Interviewer: What is the target?

Designer: Neelaredoxin, an archaeal protein, possibly just one domain of it. The binder is an antibody Fv. Every structure and binding effect here is predicted by computation, not measured.

Interviewer: The target sequence is: MVEFSLKGVNEAEKPEDMTDLEKKHTPVMHIPDNIKAGEPFSVKVNTGELLKHPNELTHYITWIALYDNQYTFLGMTTLTPVASSPKVRFTITLDEPTTLRAFSFCNLHGLWQGKKEVRF

The starting design, numbered sequentially along each chain, is: VH: QVQLVQSGAEVKKPGASVKVSCKASGYTFTSGDMHWVRQAPGQGLEWMGEINPGNGETNYNEKFNTRVTMTRDTSTSTVYMELSSLRSEDTAVYYCVLDVLGEDEGYQIYWGQGTTVTVSS VL: DIQLTQSPSFLSASVGDRVTITCSASTSVLNLEWYQQKPGKAPKLLIYTVNSLQSGVPSRFSGSGSGTEFTLTISSLQPEDFATYYCHQKFFDLSTFGQGTKLEIK

Structure prediction before any mutation:
């Protein structure tokens, strides 16, 4: 069974009951509890938090990017195999609540999305 | 196939340091994170920290942050955990623990055999 | 920061019983594991990512839960299941074990 597509964006079908492939590729976001409008805060993103993703010369997470719910670009980190871990931090400011979208790109398994609701 | 072989038992006096090694084989050394977990006699498990052997990045439990140093040597596929300013409550079995990606679905986790460190006056 | 509290700390049960052990987290966690440890041995992984059964682990073991509350269930206790059980969580760059639940045969 094919559990992913090289076309478009992959995403867990049931976030509470992911497959192992989904666990390895879904970018997981961590944000503070006390976010305030207009004040900067950190968004930590880790691909492979649920299950470790390979980090080898021929198989690795090539980049991680962050967007808001309207696909406003918020930042991107390009990674090198082995030397760079797929753990990144973005510092952003929001004026209103949104759903953040993290994207990670695996050179073998394509593009993956995780979502995190931001409330304040 | 995956093996984690730790250095032998140590007896130390309070105030000394101990450096425990964990030699890994049977997999690509940089593909898994190495953790250190200890267990005092009759007590539960305590996570001490982790090291990424690919880039040397470490994350330590706050309890040990000022006393623990984890390092690796990629040429020998070996990680090290050094704990300084030893106290009697540091008497424990110290384990290296590896999680690594399997080719198939599933989770691959391996524990070293444990290294007993005894701190006595 | 994240604390895991297991309940009960000790449990006495008979072969064939259904056993449930709970793990409460001080904040929401996504990645929770269950380990079994027998005296003199390294812990053995039973359940990863809340509800996934590790290869080679009998199907009588199952995990469930979400948010701050998680359970390990043994559907029909066997003599080899007497051990201490630990929950374990992973959070970005930190890891925590629960204090353990010792399961004894009645």
């Amino acid at each position: 069974m094919v559990e992913f597509s090289l076309k478009g964006v992959n995403e867990a079908e049931k976030p509470e009951d992911m497959t192992d492939l989904e666990k390895k590729h879904t970018p997981v976001m961590h944000i503070p509890d006390n976010i305030k409008a207009g004040e900067p805060f950190s968004v930590k993103v880790n691909t492979g938090e649920l299950l470790k993703h390979p980090n080898e010369l021929t198989h690795y997470i090539t980049w991680i990017a962050l967007y808001d719910n309207q696909y406003t670009f918020l930042g991107m980190t390009t990674l090198t195999p082995v030397a760079s871990s797929p753990k990144v931090r973005f510092t952003i400011t929001l004026d209103e609540p949104t759903t953040l979208r993290a994207f990670s790109f695996c050179n073998l398994h394509g593009l993956w999305q995780g979502k995190k609701e931001v409330r304040f | 196939q995956v093996q984690l072989v730790q250095s032998g038992a140590e007896v130390k006096k309070p105030g000394a340091s101990v450096k425990v090694s964990c030699k890994a084989s049977g997999y690509t050394f940089t593909s898994g994170d190495m953790h250190w977990v200890r267990q005092a006699p009759g007590q539960g498990l305590e996570w001490m920290g982790e090291i990424n052997p690919g880039n040397g990045e470490t994350n330590y439990n706050e309890k040990f942050n000022t006393r623990v140093t984890m390092t690796r040597d990629t040429s020998t596929s070996t990680v090290y955990m050094e704990l300084s300013s030893l106290r009697s409550e540091d008497t424990a079995v110290y384990y290296c623990v590896l999680d690594v990606l399997g080719e198939d679905e599933g989770y691959q986790i391996y524990w070293g055999q444990g290294t007993t460190v005894t701190v006595s006056s | 920061d994240i604390q895991l509290t297991q309940s009960p700390s000790f449990l006495s049960a008979s072969v064939g019983d259904r056993v449930t052990i709970t793990c409460s987290a001080s904040t929401s966690v996504l990645n929770l594991e269950w380990y079994q440890q027998k005296p003199g041995k390294a812990p053995k992984l039973l359940i990863y990512t809340v509800n996934s059964l590790q290869s080679g682990v009998p199907s009588r073991f199952s995990g469930s839960g979400s948010g701050t509350e998680f359970t390990l269930t043994i559907s029909s206790l066997q003599p080899e299941d007497f051990a201490t059980y630990y929950c374990h969580q992973k959070f970005f760059d930190l890891s925590t074990f629960g204090q353990g639940t010792k399961l004894e045969i009645k």

Where does it sit?

Designer: On a site made largely of loops. Target Leu50 and Leu51 offer hydrophobic surface to VL Asn31, VL Tyr48 and VH Tyr107. Nearby, target Lys52 forms a salt bridge with VH Asp33, and target Ser85 hydrogen-bonds to CDR-H2. The site extends to helical Lys23 and strand residues such as His30 and Lys44.

Interviewer: Each trial is compared with the reference, the best design so far. Does VL p.Leu30Val/p.Phe92Asn bind better or worse?

Designer: Worse, in the prediction. Phe92 in CDR-L3 packs against target His30, Lys44, Asn46 and Lys87, while Leu30 in CDR-L1 only grazes target Val28 and Leu50. The variant has no reliable pose. Losing the broad aromatic ring is a plausible cause, but neither replacement is tested alone.

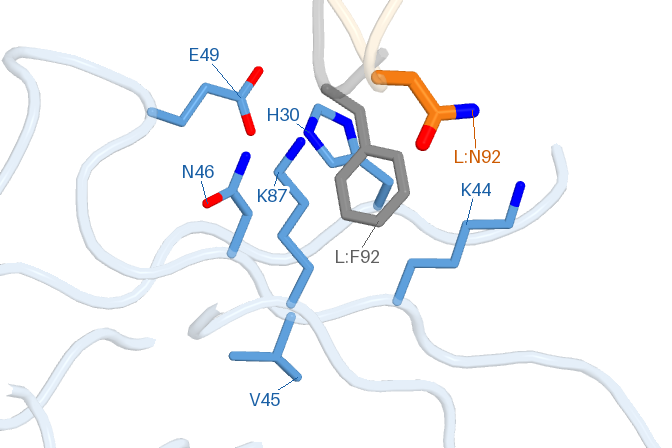
VL p.Phe92Asn near target His30, Lys44, Asn46 and Lys87, with the old side chain gray, the new one orange and target residues blue. In every panel, a dashed line is a polar contact in that particular model; some don't hold up in repeat predictions, and the text doesn't count them.

Interviewer: Does VH p.Gly32Lys/VL p.Thr49Gly tighten or loosen the modelled complex?

Designer: It loosens it greatly, leaving no dependable pose. Thr49 in CDR-L2 hydrogen-bonds to target Lys23 and packs against it and Leu50; glycine has no side chain to offer. Lysine at VH 32 may also add positive charge near target Lys52.

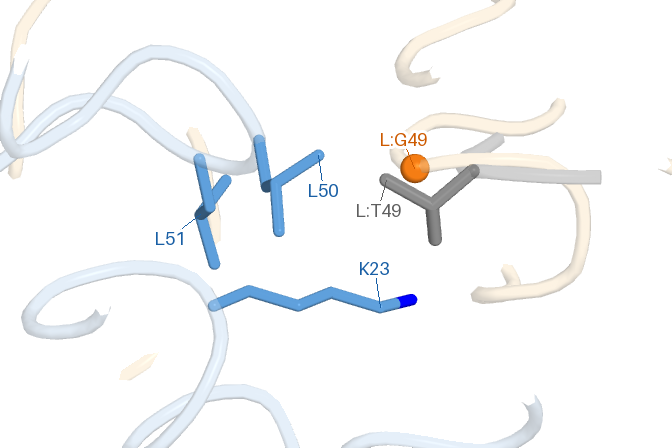
VL p.Thr49Gly beside target Lys23, Leu50 and Leu51.

Interviewer: Does VH p.Gly106Glu/VL p.Phe91Thr gain or lose affinity?

Designer: It gains predicted affinity and becomes the reference. Thr91 packs on target His30 as phenylalanine does, and Glu106 makes no lasting contact. Its CDR-H3 neighbor Glu105, however, now packs on target Pro54 and hydrogen-bonds to His59 and, through its backbone, Lys24. I infer that the loop settles more favorably, outweighing the loss of VH Asp33's packing and VL Ser52's hydrogen bond.

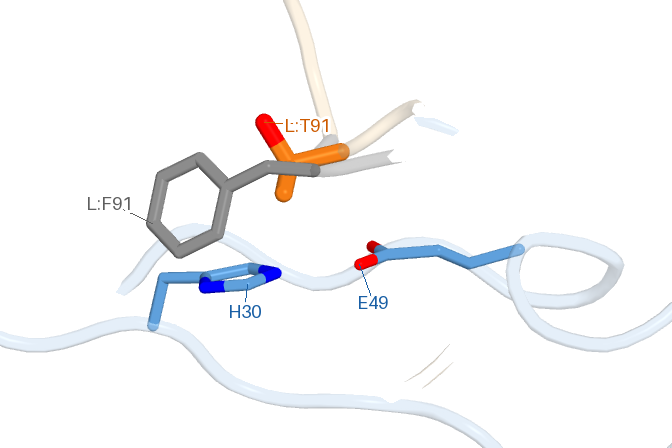
VL p.Phe91Thr beside target His30 and Glu49.

Interviewer: How does VL p.Leu30Phe/p.Tyr48Trp compare?

Designer: Predicted binding is far worse. In the reference, Leu30 rests on target Leu50, and framework Tyr48 on target Leu51. The variant cannot be placed confidently. Both replacements add bulk, so they may crowd that leucine pair.

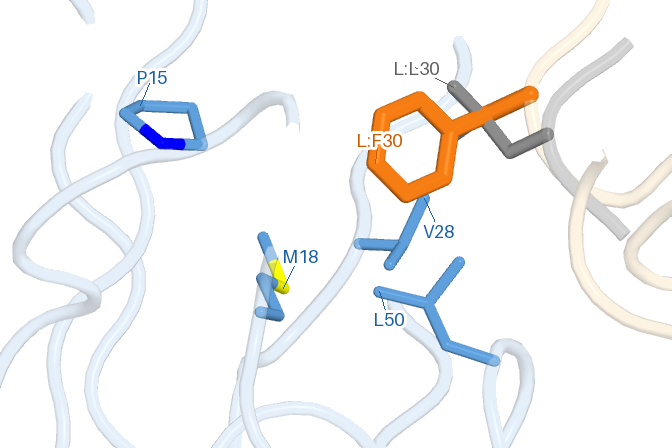
VL p.Leu30Phe near target Val28 and Leu50.

Interviewer: What does VH p.Asp99Gln/VL p.Thr91Tyr do to the complex?

Designer: It loosens it in the model. Tyr91 adds a hydrogen bond to target His30, but VH Glu105 loses target Pro54 and His59. Gln99 only brushes target Lys52, like the aspartate, and removes a negative charge near it. An extra hydrogen bond need not pay for losses elsewhere.

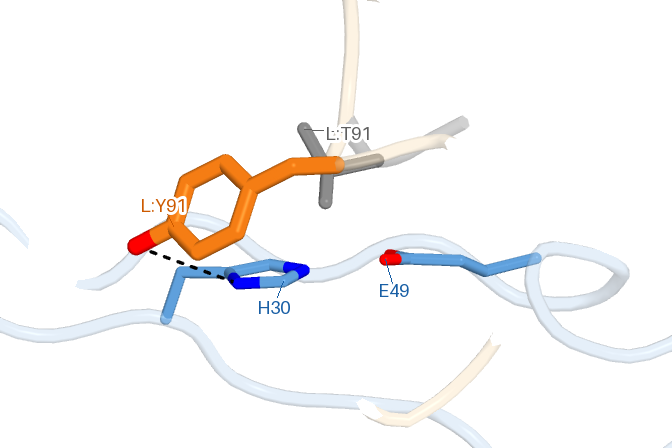
VL p.Thr91Tyr beside target His30 and Glu49.

Interviewer: Which way does affinity move with VH p.Leu101Gln/VL p.Phe92Val?

Designer: Down, by prediction. Leu101 in CDR-H3 lies against target Lys52, His53 and Pro54, whereas glutamine touches Lys24 and Lys52. Val92 keeps target Asn46 and Lys87 and touches Glu49, but gives up the rest of the ring's reach. The pose shifts, and VH Glu105 loses its contacts. New ones, including a salt bridge from VH Glu57 to target Lys87, apparently don't compensate.

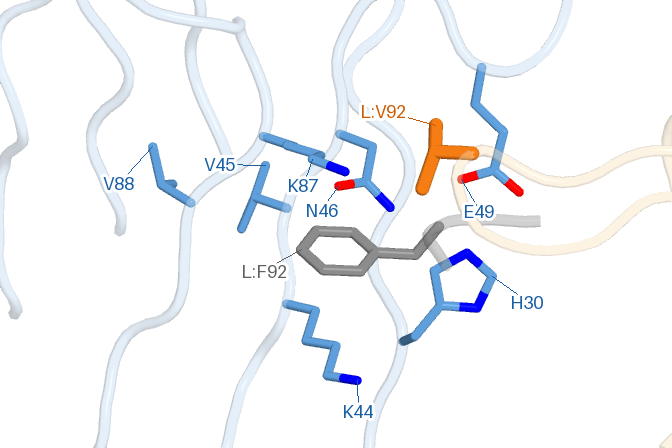
VL p.Phe92Val among target His30, Lys44, Asn46, Glu49 and Lys87.

Interviewer: Is VH p.Ser31Tyr/p.Gly54Leu better or worse?

Designer: Computed binding drops. The original residues hardly reach the target, while Tyr31 packs on target Glu56, and Leu54 on target Val82 and Ala83. But VH Asn55 loses its packing and hydrogen bond with Ala83, perhaps because the leucine displaces it.

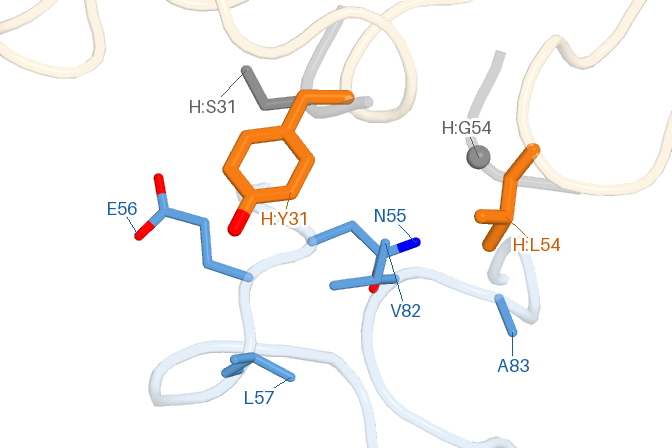
VH p.Ser31Tyr/p.Gly54Leu near target Glu56, Val82 and Ala83.

Interviewer: Tighter or looser with VH p.Glu105Asn/VL p.Thr49Glu?

Designer: Much looser in the model, with no trustworthy pose. Shorter, neutral asparagine may not reach target His59 as Glu105 does. Glutamate at VL 49 might seem suited to target Lys23, but acidic Asp20 is also nearby, and threonine's compact fit against Lys23 and Leu51 is given up.

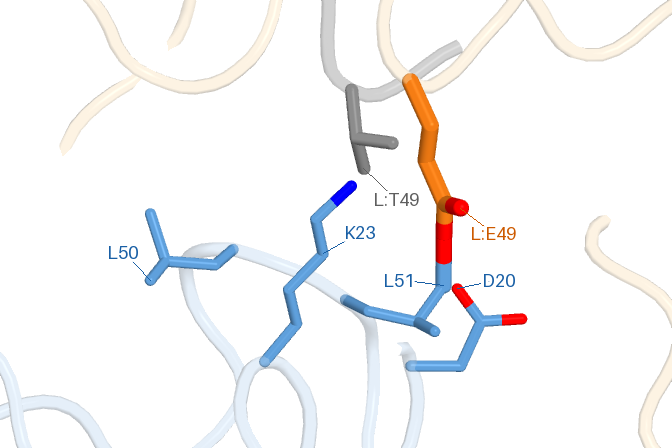
VL p.Thr49Glu near target Asp20, Lys23, Leu50 and Leu51.

Interviewer: Does VH p.Val100Glu/p.Tyr107Met gain affinity or lose it?

Designer: It is expected to lose affinity. Tyr107 covers target Leu51 and Lys52, but methionine keeps only Leu51. Glu100, like valine, merely skims Lys52. VH Asp33 also loses its salt bridge, and VH Asn55 its hold on target Ala83. Adding an acid near a lysine doesn't guarantee a pairing.

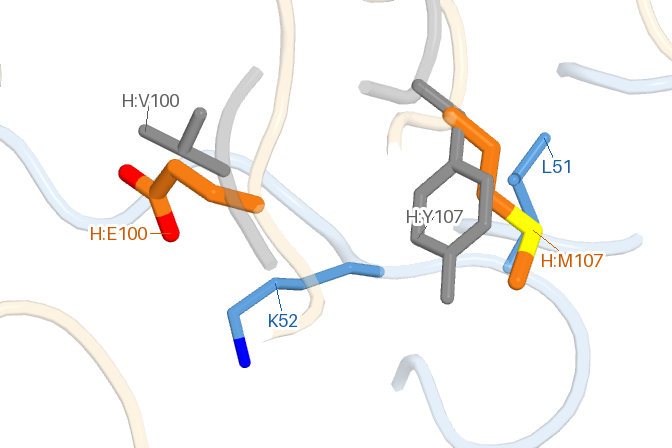
VH p.Val100Glu/p.Tyr107Met beside target Leu51 and Lys52.

Interviewer: How does VH p.Ser31Thr/VL p.Val29Ile fare?

Designer: Predicted binding improves, so both carry into the reference. The contacts don't explain it: VH 31 still just grazes target Lys52, VL 29 has no stable contact either way, and VL Asn31 loses a hydrogen bond to the backbone of target Glu49. The added carbons might support the binder's own loops.

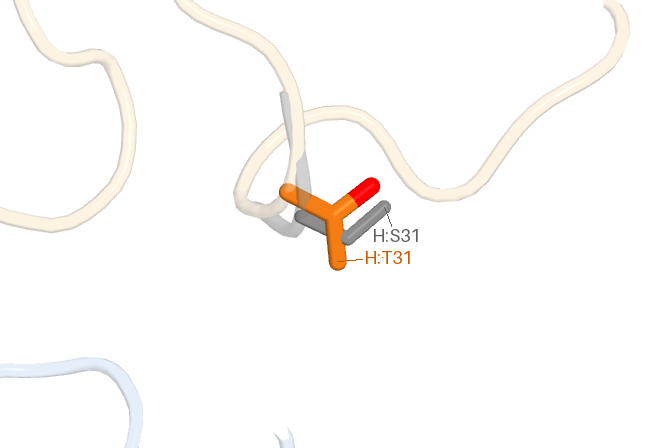
VH p.Ser31Thr, with no target residue close enough to draw.

Interviewer: Does VH p.Thr30Arg/VL p.Thr91Lys tighten the complex?

Designer: No, the modelled complex loosens. Arg30 packs on target Val82, which threonine scarcely reaches, and Lys91 still packs on target His30, so the contacts give no reason. Extra positive charge may be unwelcome against this lysine-rich site.

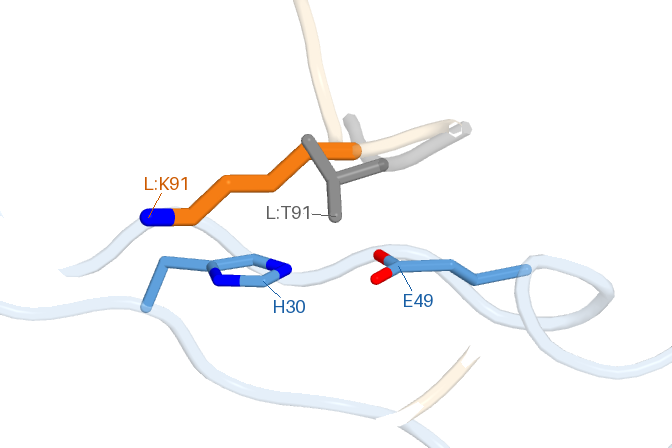
VL p.Thr91Lys beside target His30 and Glu49.

Interviewer: What happens to affinity with VH p.Pro53Leu/p.Val100Thr?

Designer: It rises in the prediction, making this the reference. Position 53 has no persistent contact before or after, and position 100 stays at the fringe of target Lys52. Their neighbors change: VH Asn55 gains a hydrogen bond to the backbone of target Val82, and VH Asp99 packs on Lys52. VH Asn52 loses its bond to target Ser85, and VH Tyr107 leaves Lys52. The benefit looks indirect, and I can't assign it to either replacement.

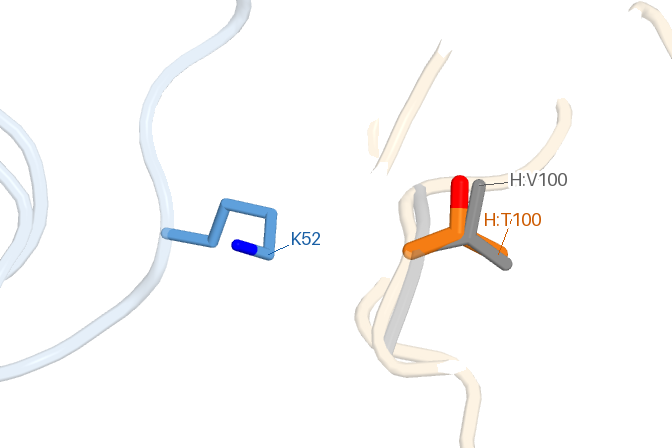
VH p.Val100Thr beside target Lys52.

Interviewer: Better or worse with VH p.Asp33Pro/VL p.Leu30Pro?

Designer: Far worse, as computed. Proline cannot make Asp33's salt bridge to target Lys52, and VL Pro30 keeps target Leu50 but loses Val28. VH Asn55 also gives up contacts with target Val82, Ala83 and Ser85. Proline's backbone constraints may distort either loop.

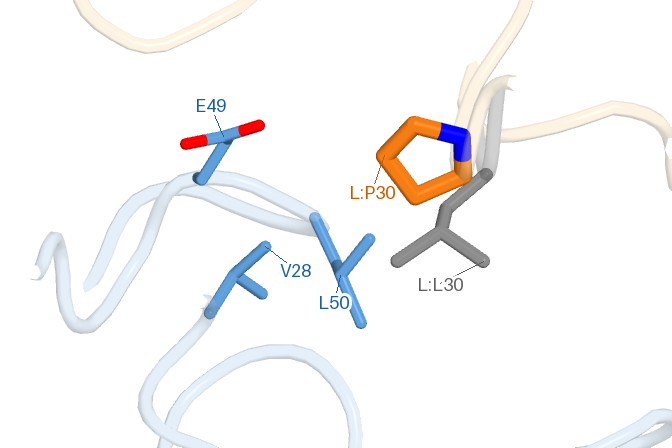
VL p.Leu30Pro near target Val28, Glu49 and Leu50.

Interviewer: And is the complex tighter or looser with VL p.Thr49Asn/p.Asn51Ser?

Designer: Looser in the model. Asn49 hydrogen-bonds to target Asp20 and still contacts Lys23, but loses threonine's packing on target Leu51. Ser51 drops the faint contact with target Asp17 and Lys23, and VH Glu105 ends up near like-charged target Glu56. The lost packing or that repulsion could be responsible.

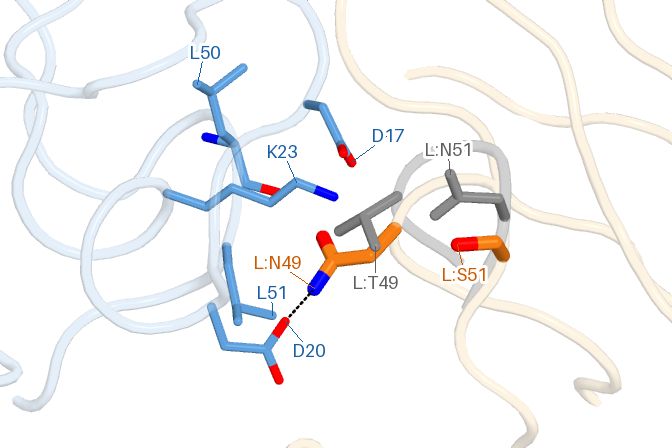
VL p.Thr49Asn/p.Asn51Ser near target Asp17, Asp20, Lys23 and Leu51.

Interviewer: Which design is best overall?

Designer: The one carrying VH p.Ser31Thr/p.Pro53Leu/p.Val100Thr/p.Gly106Glu and VL p.Val29Ile/p.Phe91Thr. It is predicted to bind far better than the start, though its interface is only moderately certain.

Its sequence is: VH: QVQLVQSGAEVKKPGASVKVSCKASGYTFTTGDMHWVRQAPGQGLEWMGEINLGNGETNYNEKFNTRVTMTRDTSTSTVYMELSSLRSEDTAVYYCVLDTLGEDEEYQIYWGQGTTVTVSS VL: DIQLTQSPSFLSASVGDRVTITCSASTSILNLEWYQQKPGKAPKLLIYTVNSLQSGVPSRFSGSGSGTEFTLTISSLQPEDFATYYCHQKTFDLSTFGQGTKLEIK

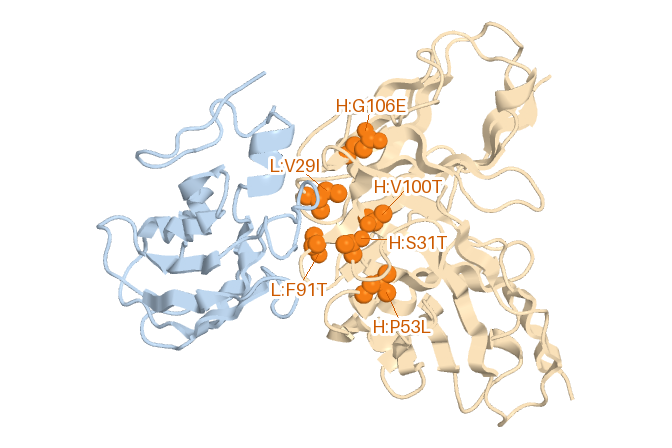
The whole final complex, with the target pale blue, the binder pale orange and side chains that differ from the start as orange spheres.

Interviewer: What does this target want from a binder?

Designer: The replacements come in pairs, so single-position preferences are inferences. The predictions favor acids facing its lysines: VH Asp33 and Asp99 at target Lys52, and VL Asp93 at target Lys44. They favor an aromatic ring at VL 92, leucines at VL 30 and VH 101, and tyrosines at VL 48 and VH 107 over target Leu51. Compact threonine suits VL 49 and 91. VH Asn55 supplies hydrogen bonds to the loop around target Ala83, and VH Glu105 reaches target His59.

They disfavor shrinking VL Phe92, crowding the target's leucine pair, adding positive charge, and putting proline at contact positions. The predicted gains come mostly from replacements beside the main contacts, which leave those anchoring side chains in place.